Edits to a minibinder against a halobacterial output domain-containing protein

The target is a halobacterial output domain-containing protein from Actinomycetota, possibly a single domain of it: MYELTWYLNADTPPVSHKLDDITTNALLDAAADLDLPHEWFTATFIYRLLYHVAYQLMTDDEAEVTMDVYGTVVVERV

The starting binder is: SKEEKYKKAYDALKPLYVKNFDGLMKDLKKVKKELKEEGVEDKEEIRKIVKKLHDEQYKEGKKEARKKLKEIGLDEFMKPNN

All structures and outcomes here are computed, and none comes from a binding experiment.

1. The first candidate carries K32→Y in the binder's first helix, and predicted affinity falls. K32 only grazes target M58, and with tyrosine the complex cannot be modelled reliably. A rigid aromatic ring may suit this edge of the interface less well than a flexible, charged chain. The starting binder remains the working design.

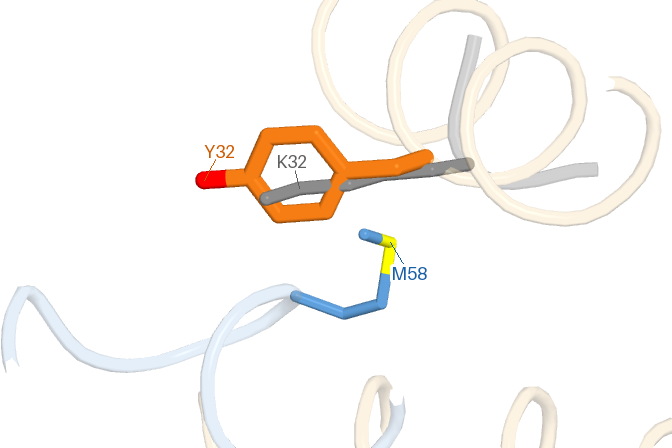
K32→Y beside target M58, with the old side chain in gray, the new one in orange and target residues in blue. Only one of the repeated predictions is pictured each time, with dashes for its possible hydrogen bonds; the text goes by what most predictions agree on, which may be fewer bonds.

2. F21→N and L24→F, both in the first helix, together make a candidate that is expected to be a much weaker binder. Binder F21 rests against target T23, T24 and L50, while L24 has no stable contact. No dependable pose emerges. Replacing a nonpolar ring with a small amide is a plausible cause, but the edits cannot be separated, and both are dropped.

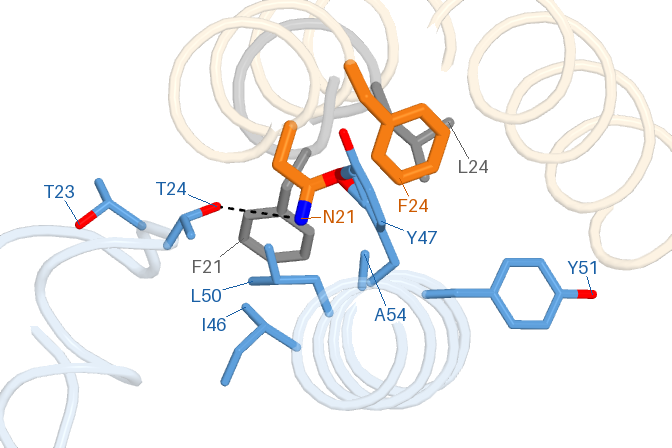
F21→N and L24→F among target T23, T24, Y47, L50 and Y51.

3. With F21→S alone, predicted affinity falls sharply, and the binder's placement becomes uncertain. Serine is probably too small and polar to cover target T23, T24 and L50 as the ring does. Changing this position is thus enough for a large loss, and F21 stays.

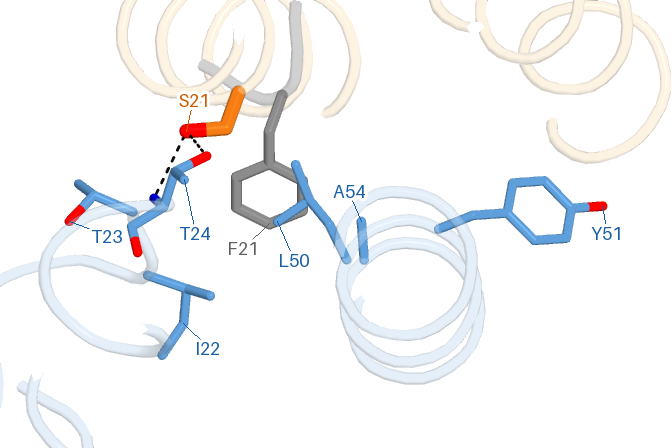
F21→S near target T23, T24 and L50.

4. K14→I, in the first helix, is computed to be unfavorable. The lysine lies against target L28, presumably through the hydrocarbon part of its chain. Isoleucine might seem a natural partner for leucine, yet it gives no trustworthy pose. Its shorter, branched shape or the lost charge could be responsible, and the edit is set aside.

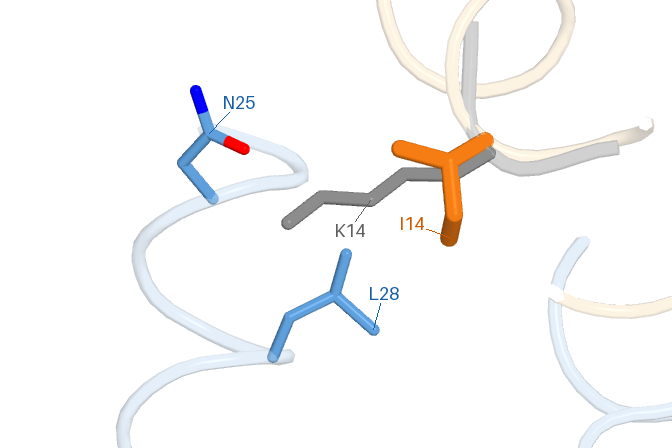
K14→I next to target N25 and L28.

5. K32→R leaves predicted affinity essentially unchanged. Where lysine only brushes target M58, arginine forms a hydrogen bond to that residue's backbone. A long, positively charged chain appears to be tolerated here, but the added bond brings no clear gain, so the working design keeps K32.

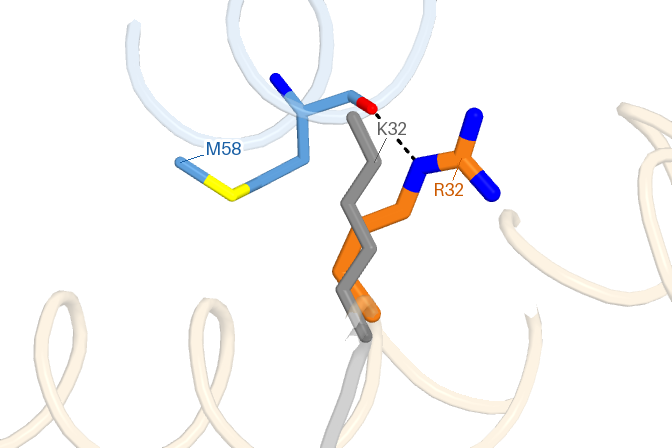
K32→R beside target M58.

6. The candidate with K32→L is expected to be a weaker binder and is not kept. The light contact with target M58 gives way to an unresolved pose. Taken with the tyrosine and arginine results, this suggests that the position prefers a flexible, charged residue to a hydrophobic one, despite the neighboring methionine.

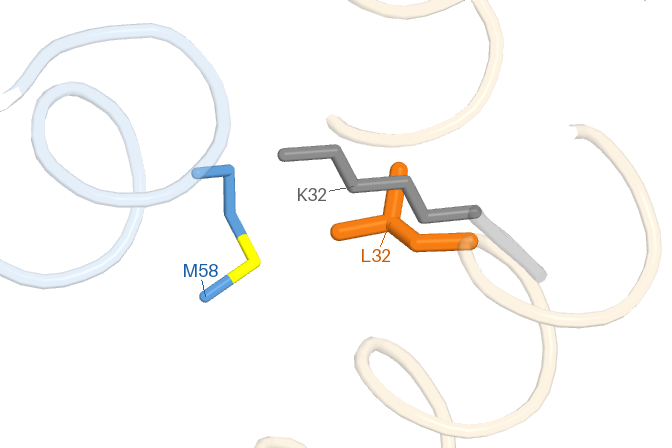
K32→L beside target M58.

7. Predicted affinity falls when N20→F and L28→M are combined in the first helix. Binder N20 hydrogen-bonds to target Y47 and packs against it, while binder L28 meets target M58. One edit removes a polar group, and the other swaps a branched side chain for a more flexible one. With no reliable pose, neither can be singled out, and the pair is dropped.

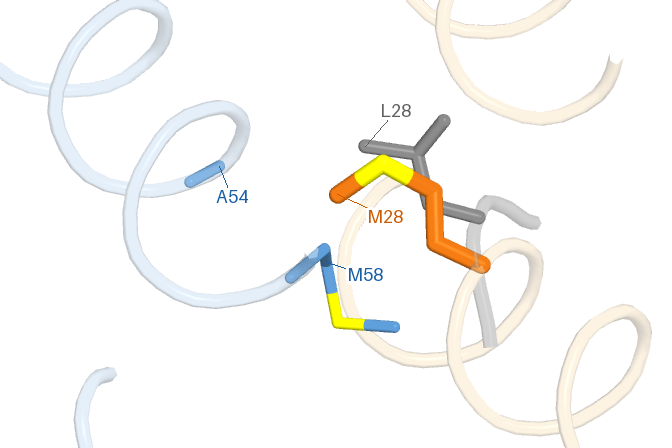
L28→M in the binder, near target A54 and M58.

8. F21→V, paired with Q57→F in the binder's second helix, is computed to be strongly unfavorable. Q57 has no persistent target contact, and the candidate has no well-defined pose. Valine is nonpolar but probably too short to span target T23, T24 and L50. That agrees with the serine result, although Q57→F may also contribute. Neither edit is retained.

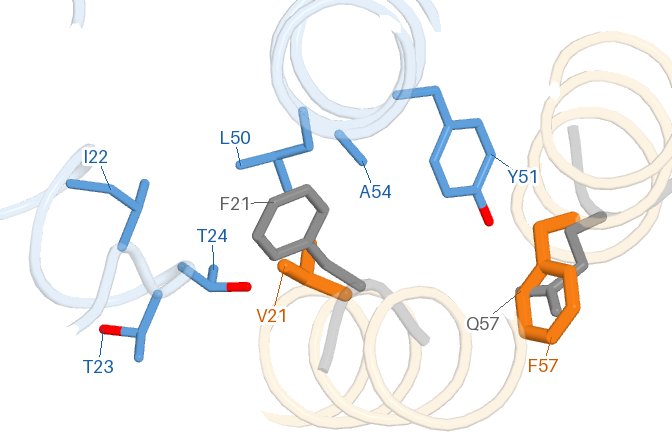
F21→V and Q57→F, overlaid on the earlier design's pose, with target T23, T24, L50 and Y51.

9. Combining F21→Y with R47→W in the second helix gives a large fall in predicted affinity. Binder R47 originally lies on target Y55, and the new contacts of both positions are uncertain. Tyrosine adds a hydroxyl that may fit poorly near target L50, while tryptophan replaces a charge with a bulky ring. Either could be at fault, and the working design is unchanged.

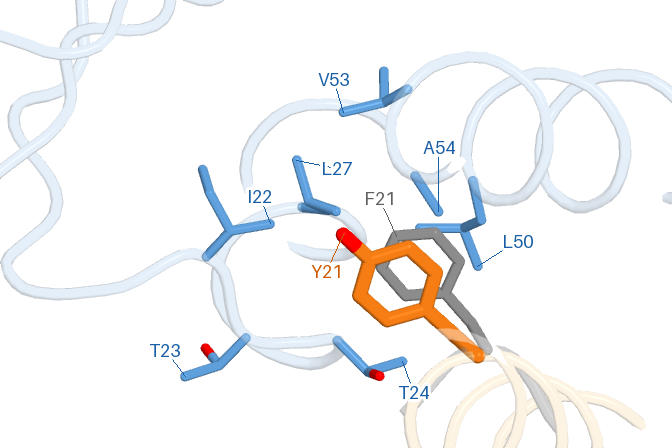
F21→Y among target I22, T23, T24, L50 and V53.

10. M25→V and L28→I, both in the first helix, yield what is expected to be a far weaker binder. Binder M25 and L28 cover target A54 and M58, respectively, and the candidate cannot be placed with confidence. Both replacements branch close to the backbone, which can destabilize a helix and alter its packing, so nonpolar character alone appears insufficient. Both are discarded.

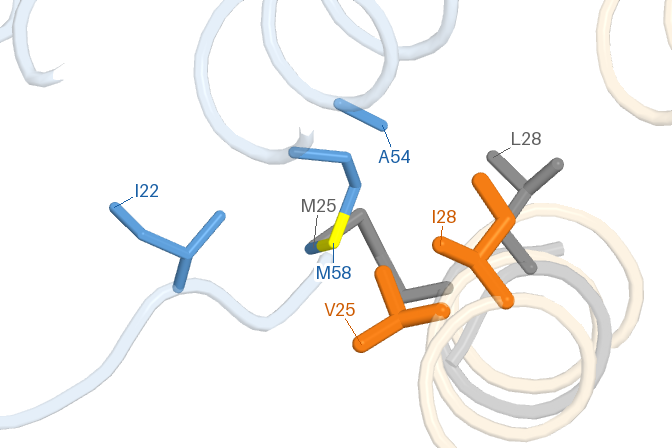
M25→V and L28→I in the binder, with target I22, A54 and M58.

11. With H54→S in the second helix, predicted affinity rises sharply. Histidine packs against target Y51, whereas serine hydrogen-bonds to the backbone of Y51 and touches target Y55. The smaller side chain may let the helix settle more closely against these tyrosines.

Distant contacts shift too. Binder E3 now meets target P37 and H38, bonding to the H38 backbone. Hydrogen bonds from binder Y17 to the target F41 backbone and from binder D22 to target T24 disappear, as does the packing of binder R47 on target Y55. This candidate becomes the working design.

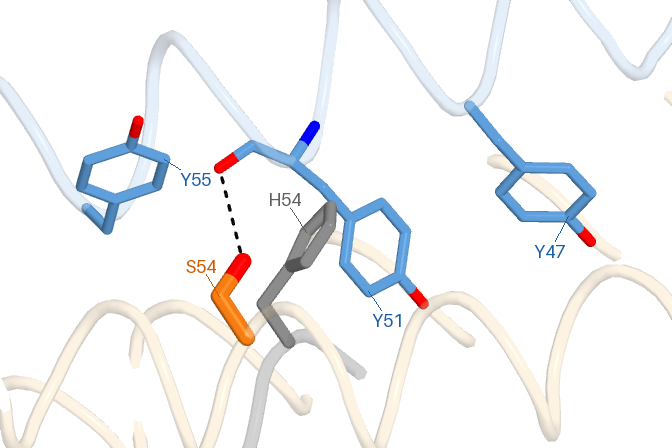
H54→S beside target Y47, Y51 and Y55.

12. E3→K, near the start of the first helix, and P80→H, in the C-terminal loop, are together computed to be highly unfavorable. E3 packs against target P37 and H38 and hydrogen-bonds to H38, but lysine holds no lasting contact. P80 trades its packing on target E39, T42 and Y70 for a backbone hydrogen bond to target T44. Binder K7 and Y10 also lose target H38, and binder N20 loses its bond to target Y47. The charge reversal may loosen the H38 region, though its share is not isolated. The pair is rejected.

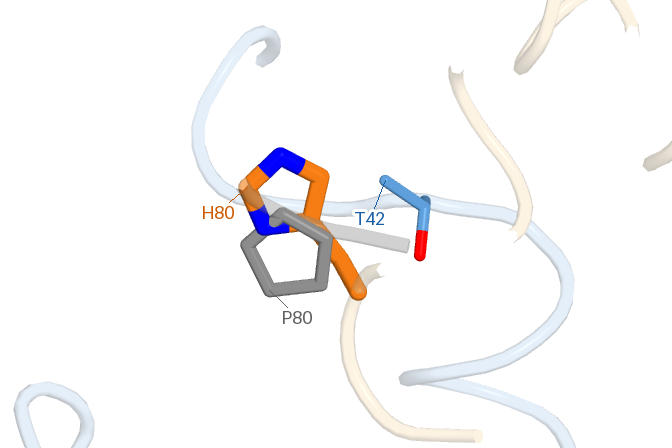
P80→H near target T42, with the old binder superimposed on the new pose.

13. Predicted affinity falls with Y10→E in the first helix. The tyrosine spans target L28, H38 and F41, whereas glutamate barely reaches that leucine, and binder F21 also loses contact with target T24. This largely nonpolar patch seems better served by a broad ring than by a carboxylate, so Y10 stays.

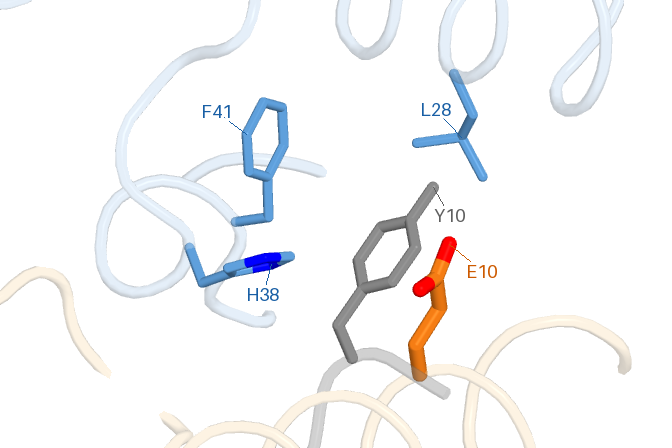
Y10→E with target L28, H38 and F41.

14. N20→F, now on its own, is expected to give a stronger binder and is carried forward. Phenylalanine gives up the hydrogen bond to target Y47 but packs against target Y47, L50 and Y51, a surface that plausibly rewards aromatic coverage. Binder Y10, Y17 and F21 gain contacts with target I46, L50 and V53, respectively, while binder E3, L24 and L28 lose some packing. The result points to L28→M as the liability in candidate 7, although that candidate also lacked S54.

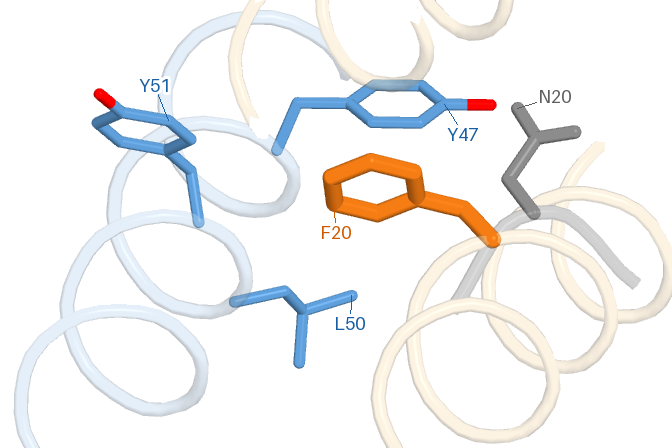
N20→F with target Y47, L50 and Y51.

15. L16→V, in the first helix, causes a steep fall in predicted affinity. Leucine only skims target Y47, and valine has no regular target contact, a difference too small to explain the result. Binder Y17 and F20 lose target L50, and Y10 loses target I46, although Y17 regains its bond to the target F41 backbone and binder V50 meets target M58. Valine's poorer fit to a helix may disturb its neighbors. L16 is retained.

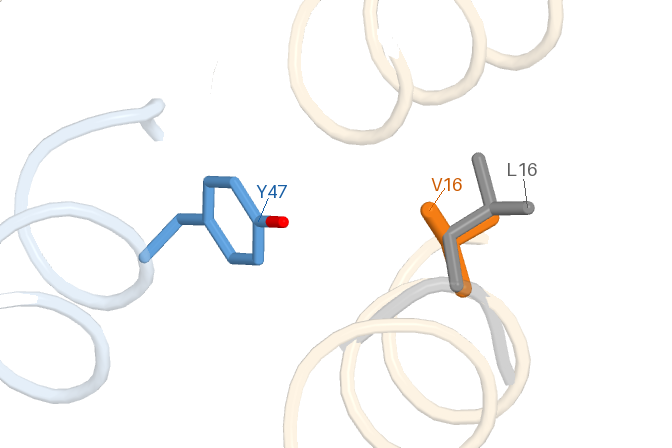
L16→V near target Y47.

16. The pairing of D22→T in the first helix with S54→D in the second is computed to be very unfavorable. In the working design, D22 again hydrogen-bonds to target T24, and S54 sits against target Y51. The candidate has no credible pose. Threonine may fail to reproduce the aspartate's bonds, or a new charge may be costly beside the target tyrosines. The effects remain entangled, and neither edit is kept.

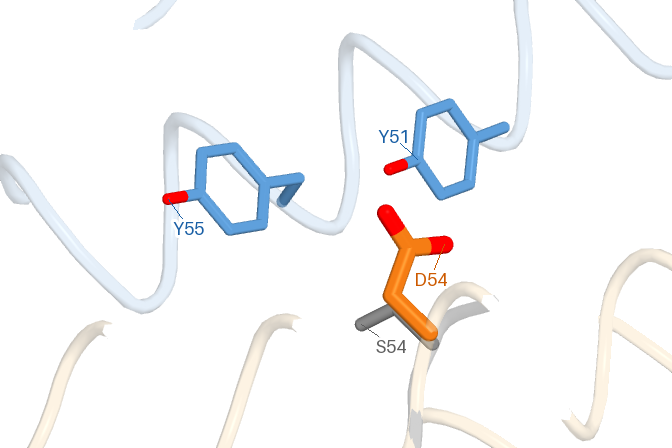
S54→D beside target Y51 and Y55, overlaid on the earlier design's pose.

17. K32→H in the first helix and K51→Q in the second produce a candidate expected to be a much weaker binder. Histidine keeps the hydrogen bond that K32 now makes to the target M58 backbone, but loses the packing. Glutamine still lies on target Y55, without the lysine's bond to target Y51. Binder Y17, F21 and D22 also lose contacts, while binder L28 regains target A54. The lost packing or reduced positive charge may matter, but neither edit is isolated, and both are dropped.

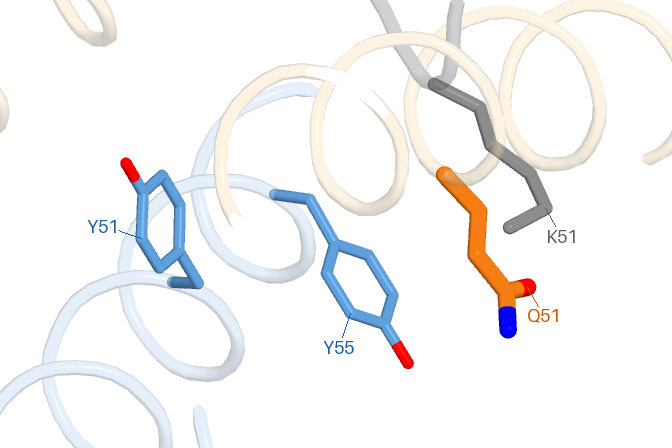
K51→Q beside target Y51 and Y55.

18. With V50→L and K51→I, adjacent in the second helix, predicted affinity rises. Position 50 keeps target T59 and shifts from target Y55 to M58, plausibly through leucine's longer reach. Isoleucine packs on target Y55 without bonding to target Y51, so that bond appears dispensable. Binder E3, L24 and L28 recover packing on target P37, Y51 and A54, respectively, while Y10 and F21 lose some. Better nonpolar fit may explain the gain, which belongs to the pair, and both edits are adopted.

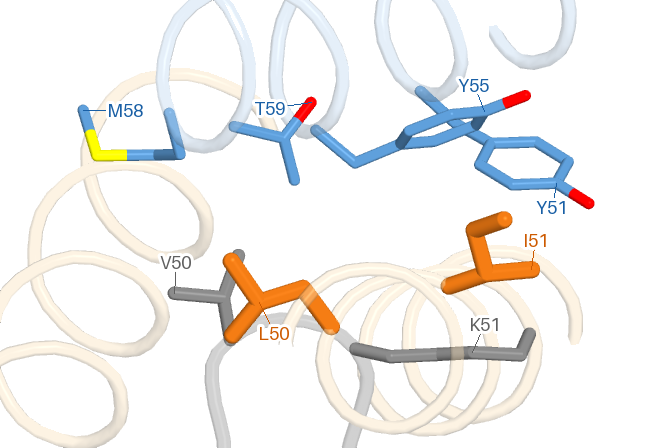
V50→L and K51→I with target Y51, Y55, M58 and T59.

The best design overall combines N20→F, V50→L, K51→I and H54→S. It has a confidently modelled interface and is expected to be a much stronger binder than the starting design.

Its sequence is: SKEEKYKKAYDALKPLYVKFFDGLMKDLKKVKKELKEEGVEDKEEIRKILIKLSDEQYKEGKKEARKKLKEIGLDEFMKPNN

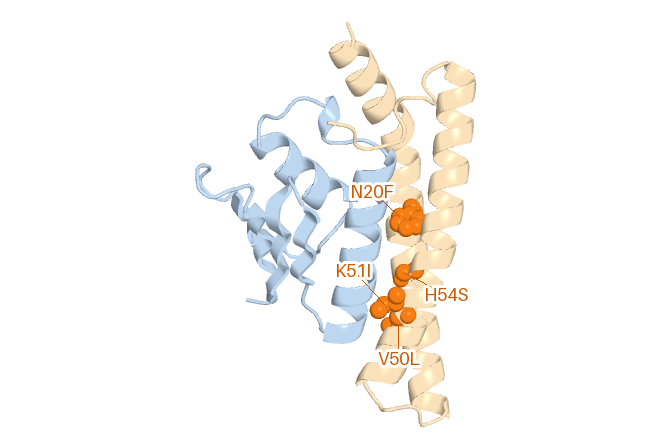
The final complex, with the target in pale blue, the binder in pale orange and side chains that differ from the start as orange spheres.

The predictions favor a binder that covers the target's helical face from Y47 to M58 with well-fitted aromatic and aliphatic side chains. Phenylalanine suits binder position 20, against target Y47, L50 and Y51, and position 21, between target I22, T23, L50, V53 and A54. Binder M25 and L28 cover target A54 and M58. In the second helix, a small, uncharged serine at 54 gives the largest computed gain, and leucine at 50 with isoleucine at 51 is favored as a pair over target Y55, M58 and T59.

Around this core, the models favor an aromatic ring at binder position 10 for target L28, H38 and F41, lysine at 14, and lysine or arginine at 32. Binder E3 bonds to target H38, Y17 reaches target A43, I46 and Y47, and K43 and R47 form salt bridges with target D60, though none of these is tested alone.

The predictions argue against small polar residues at binder position 21, glutamate at 10, leucine or tyrosine at 32, isoleucine at 14 and valine at 16. Evidence against other replacements at 21, branching near the backbone at 25 and 28, lysine at 3 and aspartate at 54 is less certain because it comes from paired edits. Overall, a close fit to the target's tyrosine-rich face appears to count for more than an additional hydrogen bond.